Designing a minibinder against a YdhG-like protein

The target is a YdhG-like domain-containing protein from Actinomycetota, and the sequence used here may be a single domain of it. The site is a patch of strands and loops bearing aromatic, small and charged side chains. Every structure and outcome described here comes from computation, and none from measurement.

Target sequence: MSGWGAAPRAPTSCRRCRAPAEGEDMSMSSKDEKNLAQVLDKIAELADPDRSTMQQVHDVIMAAAPGLKPRIWYGMPAYARSASTPALLTLRKDERLNLAITEKAAFRAAGGADGGLMPAAWYFETVDAATEKRITEIVRSVVD

Starting binder, a helical design of 84 residues: GEEDLRFIEEQFRELMRYMGSPLPLFFRKQREFVREIAERGIDIDEELKERLKELYPDIPPDKKDFLETFAEEVADYRAEQAAQ

Modelled complex:
Amino acid sequence: MSGWGAAPRAPTSCRRCRAPAEGEDMSMSSKDEKNLAQVLDKIAELADPDRSTMQQVHDVIMAAAPGLKPRIWYGMPAYARSASTPALLTLRKDERLNLAITEKAAFRAAGGADGGLMPAAWYFETVDAATEKRITEIVRSVVD
Amino acid sequence: GEEDLRFIEEQFRELMRYMGSPLPLFFRKQREFVREIAERGIDIDEELKERLKELYPDIPPDKKDFLETFAEEVADYRAEQAAQ
Repeated sequence: MSGWGAAPRAPTSCRRCRAPAEGEDMSMSSKDEKNLAQVLDKIAELADPDRSTMQQVHDVIMAAAPGLKPRIWYGMPAYARSASTPALLTLRKDERLNLAITEKAAFRAAGGADGGLMPAAWYFETVDAATEKRITEIVRSVVD
Repeated sequence: GEEDLRFIEEQFRELMRYMGSPLPLFFRKQREFVREIAERGIDIDEELKERLKELYPDIPPDKKDFLETFAEEVADYRAEQAAQ
């Protein structure tokens, strides 16, 4: 009676069709590492509380879409599918902190594109749990 | 050559006038200026970057990577077009 097996939720050949060859090259490129460091350094230049708030948003973006590659883009933190593809998202401090969508992002939030309106930026001062959830949804809509 | 440097300088100078603009306008203008250089087949290599830095010796610290980003955007544009 060795009935405990794999959970029945997994099909017999569950993840093999999605898994790439194991660990092609496991490391980030040195360019990706340099780019990430530059983004973190840029955020660290801000005075608190903007510094901690912007770091929080960066962390939410990376958790929502771990495949995005951060870099500095025209002096601002930015996020793209790879180091050599157009930026999809940017962070900037104007009078307030903001998260912007570039024209290269495809945004398909609820409500569709009917009506001709597309979002460009969200401005924020603090990020509570509801705001983190909203940022996560935005990032996933851009990446998908 | 000197014609390429002058053309790049003109595009870069014009783009710098849009620094601080609302982001949708800046996104559009940077794409336009990048396209003009890329469609001429120009690469902005290290030598050209150094020549351009000589033209703008007082670049503020928050803009020091501006030329680097511009050069990368030109290269990315050319790569994107070659993949079509």

In the starting model, binder helices 2 and 4 lie against the target's Trp73 and Tyr74, with a smaller contribution from helix 1. Each mutant is made from, and compared with, the best design so far, called the reference.

What does S21E+F26Q+Q30E do to the starting binder? The mutant comes out far behind in the prediction. In the reference, the backbone of loop residue Ser21 hydrogen-bonds to target Arg92. On helix 2, Phe26 and Gln30 lie against target Trp73 and Tyr74, and Gln30 hydrogen-bonds to the latter. The mutant cannot be placed reliably. Losing a ring and adding charge beside aromatic residues may hurt, but the substitutions cannot be judged separately.

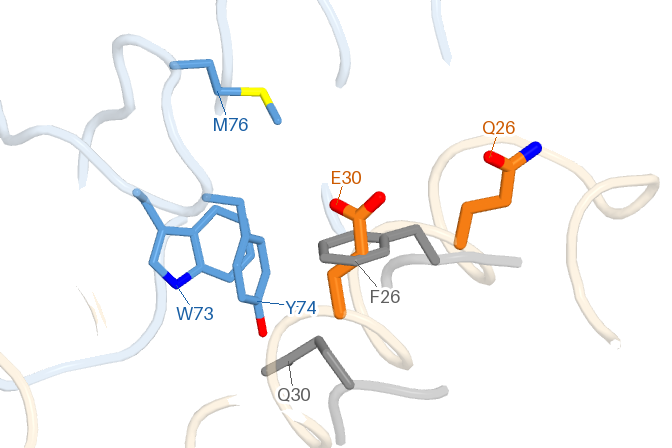
F26Q and Q30E are shown with old side chains in gray, new ones in orange, and target Trp73, Tyr74 and Met76 in blue. Here and below, any dashes link polar atoms that lie close in one sampled model; the text follows the consensus of the predictions, so the two can differ.

How does L23N+T69S fare? It underperforms badly in silico. Leu23 on helix 2 nestles against target Met76, Arg92 and Ala100, while Thr69 on helix 4 touches target Trp73 and Tyr74 and hydrogen-bonds to the Tyr74 backbone. Both substitutions remove nonpolar surface, which may be why no dependable arrangement emerges.

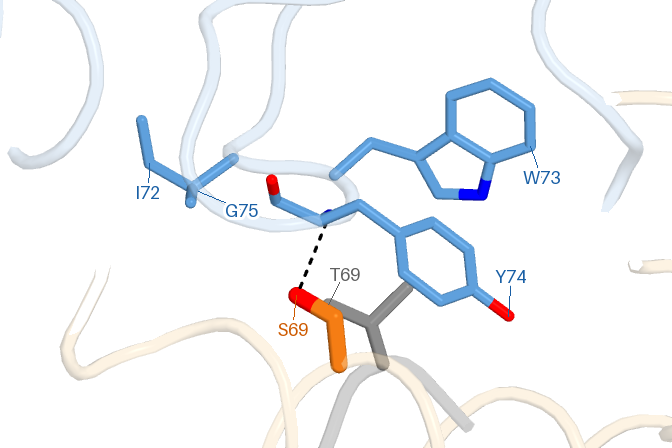
T69S is shown beside target Trp73, Tyr74 and Gly75.

What follows from D65E? The mutant ranks worse. Asp65 on helix 4 hydrogen-bonds to the backbone of target Gly75. Glutamate keeps the charge but may be too long for that bond, although the mutant's position is too uncertain to tell.

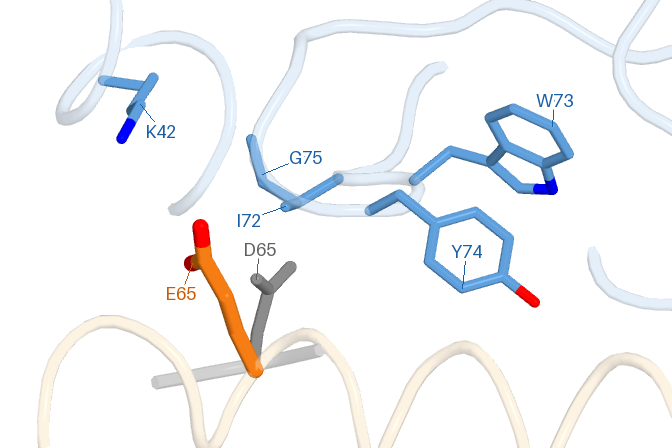
D65E is laid onto the earlier design's pose, near target Trp73, Tyr74 and Gly75.

What is the effect of E80Q? The design ranks about the same, and the reference stays. Glu80 on helix 4 forms a salt bridge with target Lys104, whereas glutamine only grazes target Ser84 and Pro86. Binder Phe70 meanwhile gains contact with target Tyr74. The salt bridge seems either dispensable or offset by that gain.

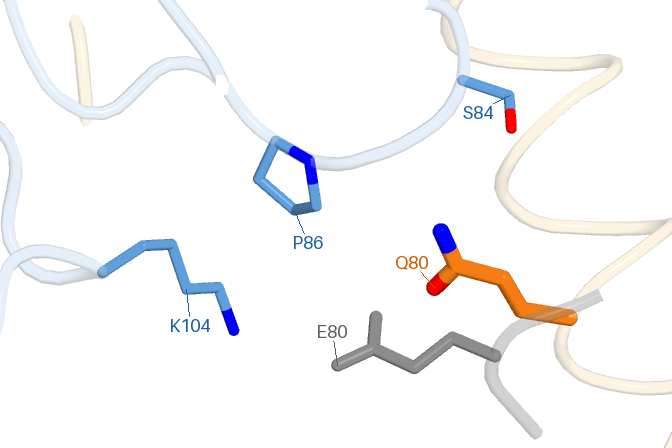
E80Q appears with target Ser84, Pro86 and Lys104.

What happens with L15A+R31V? The modelled interface deteriorates sharply. Leu15 on helix 1 rests against target Tyr74, and Arg31 on helix 2 sits near the like charge of target Lys104. The mutant has no trustworthy placement. Any relief of repulsion may be outweighed by the lost leucine contact or by valine's poor fit to a helix.

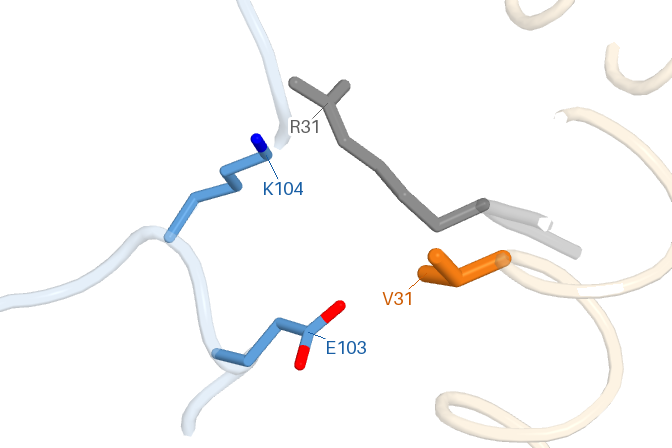
R31V is drawn with target Glu103 and Lys104.

How does F66Y compare? It comes out ahead in the prediction and becomes the reference. Phe66 on helix 4 already leans on target Tyr74. Tyrosine keeps that contact and adds a hydrogen bond to the Tyr74 backbone. This is the likely source of the gain, since a hydroxyl can satisfy a polar group without giving up the ring.

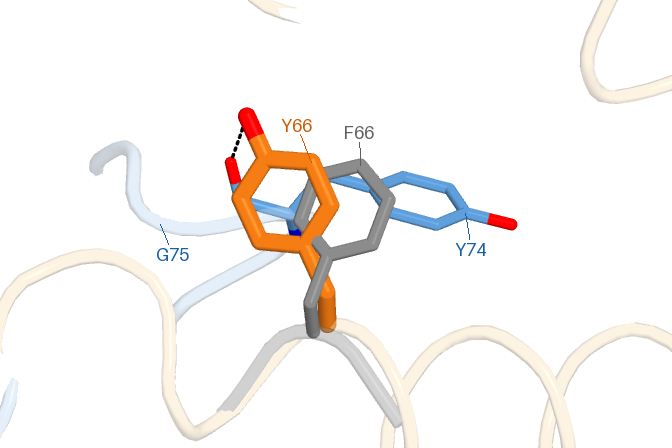
F66Y is shown next to target Tyr74 and Gly75.

What does E73Y bring? It ranks far worse. Binder Glu73 on helix 4 hydrogen-bonds to target Trp73 and lies along both that residue and Tyr74. With tyrosine, the binder finds no convincing position. A carboxylate is a good partner for the NH of a tryptophan ring, and a bulky phenol probably cannot take its place.

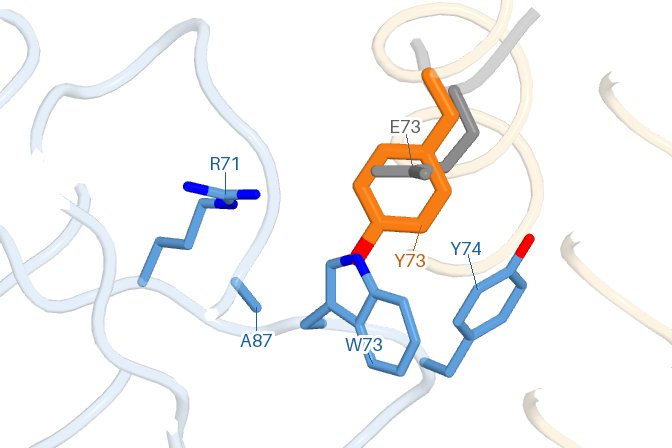
E73Y is overlaid on the earlier design's pose, with target Arg71, Trp73 and Tyr74.

Where does L15E+E73D land? It falls far behind in the prediction. One substitution puts a charge where Leu15 meets target Tyr74, and the other shortens the acid that reaches target Trp73. Either could be costly, and the modelled complex is too uncertain to separate them.

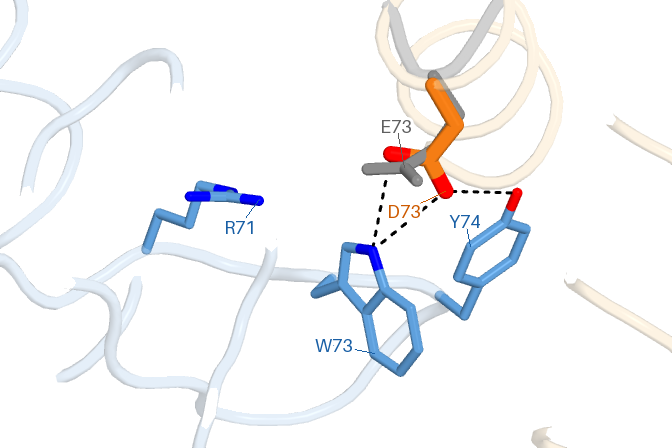
E73D is shown near target Arg71, Trp73 and Tyr74.

What comes of T69N+E72L? The modelled interface improves greatly, and both helix 4 substitutions join F66Y in the reference. Asn69 keeps threonine's contacts with target Trp73 and Tyr74, including the backbone hydrogen bond. Glu72 has no lasting contact, but leucine settles against target Trp73, Ser84 and Thr85. Elsewhere, binder Met16, Pro24 and Phe27 pick up target Tyr74, Ala121 and Met76, respectively, while binder Phe26, Phe27 and Gln30 ease away from Trp73. The added nonpolar contact is a plausible explanation, but neither substitution is tested alone.

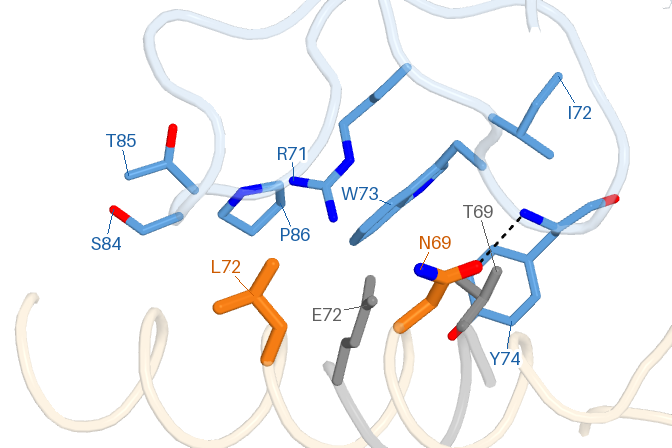
T69N and E72L appear with target Trp73, Tyr74, Ser84 and Thr85.

How does F27Y+R28P+L72V perform? It underperforms by a wide margin in silico. Phe27 on helix 2 covers target Met76, Thr90, Ala100, Ile101 and Thr102, of which tyrosine retains only Thr102. Proline removes the salt bridge from Arg28 to target Glu103, though binder Arg31 forms one instead. Val72 still reaches target Trp73 and Thr85, trading Ser84 for Pro86, and binder Leu15, Met16 and Pro24 lose contacts. A hydroxyl in a snug site and a proline within a helix are both possible causes.

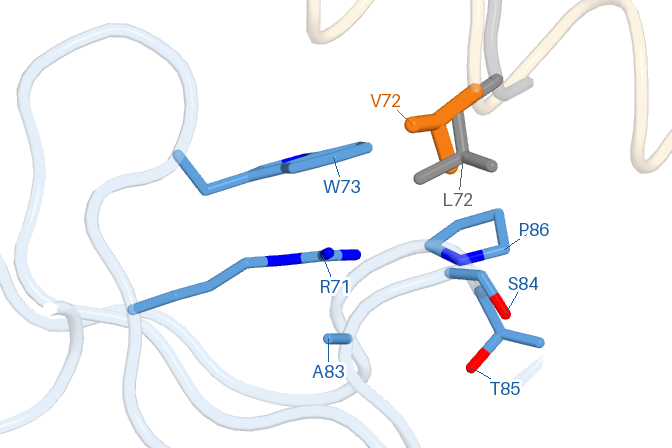
L72V is drawn with target Trp73, Ser84, Thr85 and Pro86.

What about L23N+Y66F+F70A? This mutant ranks far worse. In the reference, Leu23 sits against target Met76, Arg92 and Ala100, Tyr66 meets target Tyr74 and Gly75, and the Phe70 backbone hydrogen-bonds to Tyr74. As with the earlier mutant containing L23N, no credible complex forms, which casts suspicion on a polar residue here without proving the case.

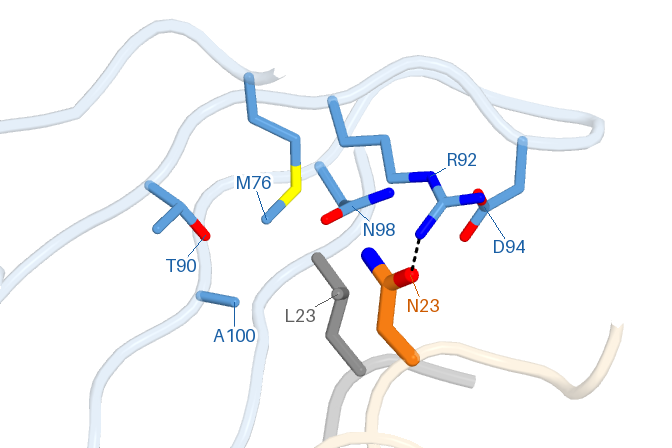
L23N is shown among target Met76, Arg92 and Ala100.

What does G20D do? It comes out about level in the prediction and is not kept. Gly20, in a binder loop, makes no persistent contact, and aspartate merely brushes target Arg92. Opposite charges so loosely paired probably contribute little.

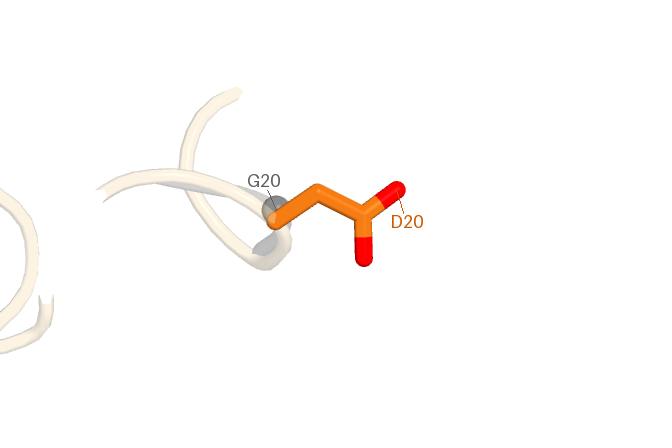
G20D is shown with no target residue close enough to be drawn.

How does Q30R turn out? The modelled interface deteriorates severely. Gln30 now only skims target Trp73 and Tyr74, whereas arginine lies against both and forms a salt bridge with target Glu103. Binder Phe27 shifts from target Met76 to Trp73, and binder Asp65 gains a hydrogen bond to the Tyr74 backbone, but binder Met16 and Pro24 lose their contacts. These changes do not readily explain so large a drop.

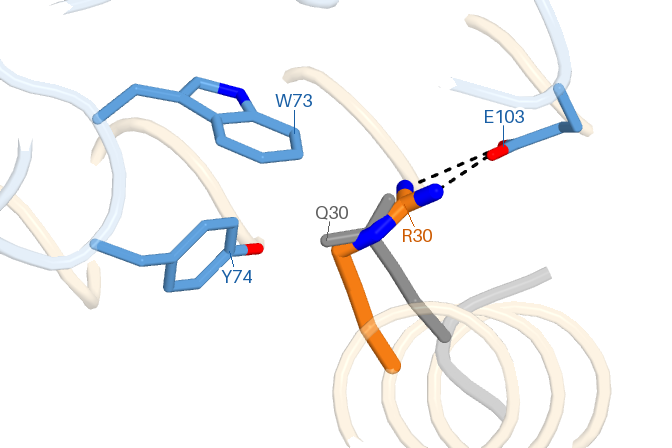
Q30R appears with target Trp73, Tyr74 and Glu103.

What results from M16D+Q30L+E73D? The mutant comes out far behind in the prediction. Asp16 on helix 1 loses methionine's contact with target Tyr74, and the binder sits differently. Leu30 and Asp73 touch Tyr74, but Asp73 pairs with target Arg9 and lacks glutamate's contacts with target Trp73 and Pro86. Replacing a nonpolar contact with a charge may help to displace the binder.

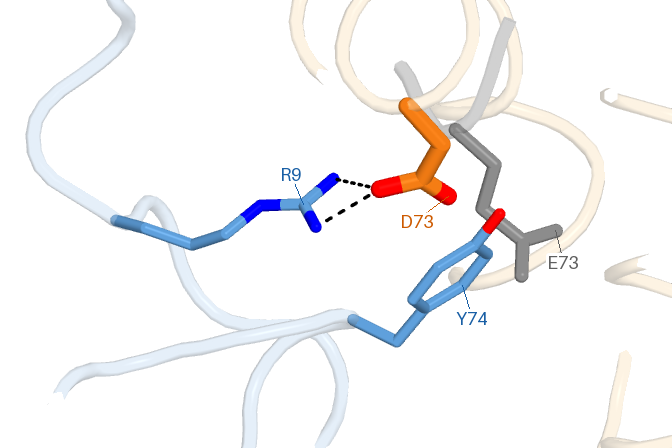
E73D is shown with target Arg9 and Tyr74, with the old binder laid onto the new pose.

How does G20D+Q30R+E73D fare? It outperforms the reference in silico and replaces it. Asp20 again just brushes target Arg92, and Arg30 again lies on target Trp73 and Tyr74 while pairing with Glu103. Asp73 keeps glutamate's contacts, including the hydrogen bond to Tyr74, and adds one to Trp73. Binder Phe27 regains Trp73, while Leu72 loses target Trp73 and Thr85, and Pro24 loses target Ala121. Since G20D alone is neutral and Q30R alone ranks far worse, the effects appear to depend on context. Perhaps the shorter acid leaves room for arginine at the same aromatic pair.

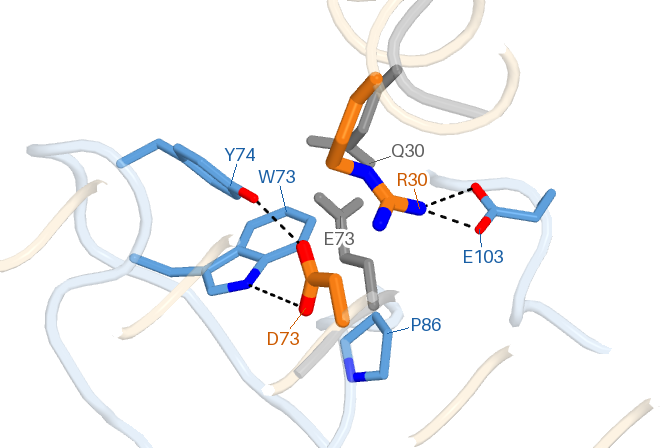
Q30R and E73D are drawn with target Trp73, Tyr74, Pro86 and Glu103.

What is the effect of R30H+F70I? The design ranks far worse. Histidine stays against target Trp73 and Tyr74 and hydrogen-bonds to Tyr74, but the salt bridge to target Glu103 is gone. Ile70 touches Tyr74 without the backbone hydrogen bond of Phe70. Binder Asn69 switches its hydrogen bond from the Tyr74 backbone to target Arg71, Tyr66 loses target Gly75, and Phe27 trades target Met76 for Ala100. The disturbed polar network may account for the decline.

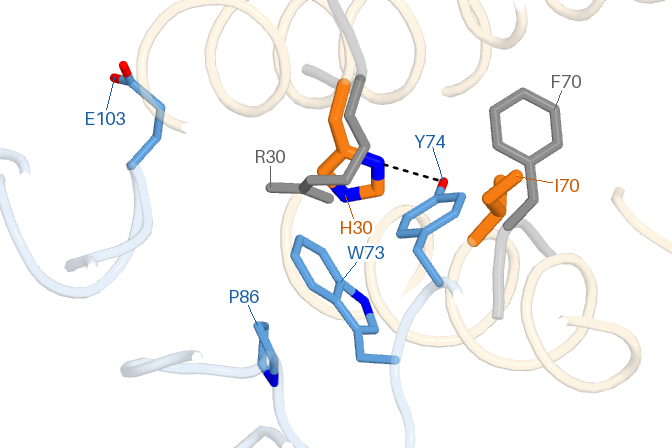
R30H and F70I appear with target Trp73, Tyr74, Pro86 and Glu103.

What happens with L23A+F26L+D76E? It underperforms in silico. Ala23 only grazes the patch that leucine covers, and Leu26 exchanges phenylalanine's hold on target Tyr74 and Met76 for faint contact with Met76 and Arg92. On helix 4, Glu76 still touches target Pro86 but lacks aspartate's salt bridge to target Lys104. Binder Pro24 regains target Ala121, while Asp73 loses packing against target Trp73. Thinner packing and the missing charge pair may both contribute.

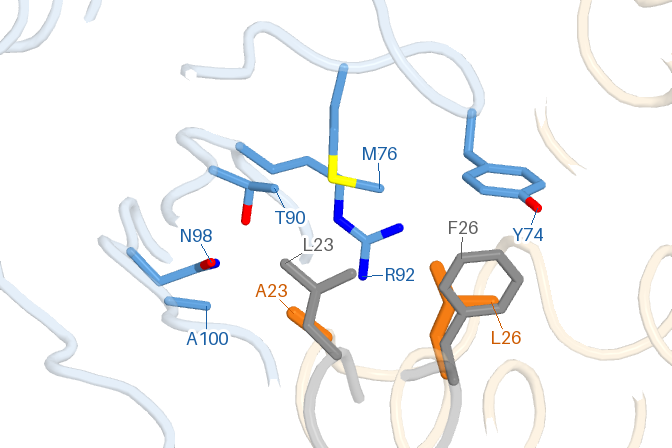
L23A and F26L are shown with target Tyr74, Met76, Arg92 and Ala100.

The best design overall carries G20D+Q30R+F66Y+T69N+E72L+E73D. It ranks far better than the start, and its interface is predicted with confidence.

Final sequence: GEEDLRFIEEQFRELMRYMDSPLPLFFRKRREFVREIAERGIDIDEELKERLKELYPDIPPDKKDYLENFALDVADYRAEQAAQ

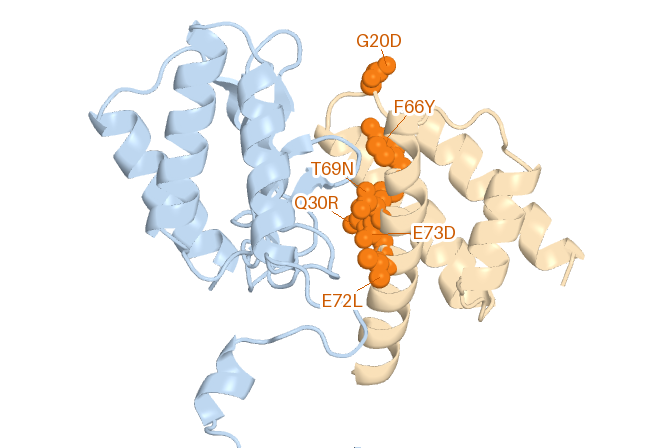
The whole final complex is shown with the target in pale blue, the binder in pale orange, and side chains that differ from the start as orange spheres.

The predictions favor a binder that surrounds the target's Trp73 and Tyr74 with both packing and hydrogen bonds. Binder Leu15, Met19, Phe26 and Tyr66 supply nonpolar or aromatic surface against Tyr74, while Asn69, Asp73 and the Phe70 backbone provide polar partners for the pair. Over the neighboring strands, the models favor substantial hydrophobic side chains, with leucine at binder position 23 and phenylalanine at 27. Leucine at 72 is favored together with asparagine at 69. Arg30 reaches target Glu103, but comes out ahead only in the company of Asp20 and Asp73. Binder Asp76 and Glu80 pair with target Lys104, though the charge at 80 appears dispensable in the starting design.

The predictions disfavor tyrosine at binder position 73, a longer acid at 65, and Q30R on its own. They also disfavor combinations that shrink the hydrophobic residues at 15, 16, 23, 26 and 27 or make them more polar, and the one that puts proline into helix 2, although the blame within those combinations remains unassigned.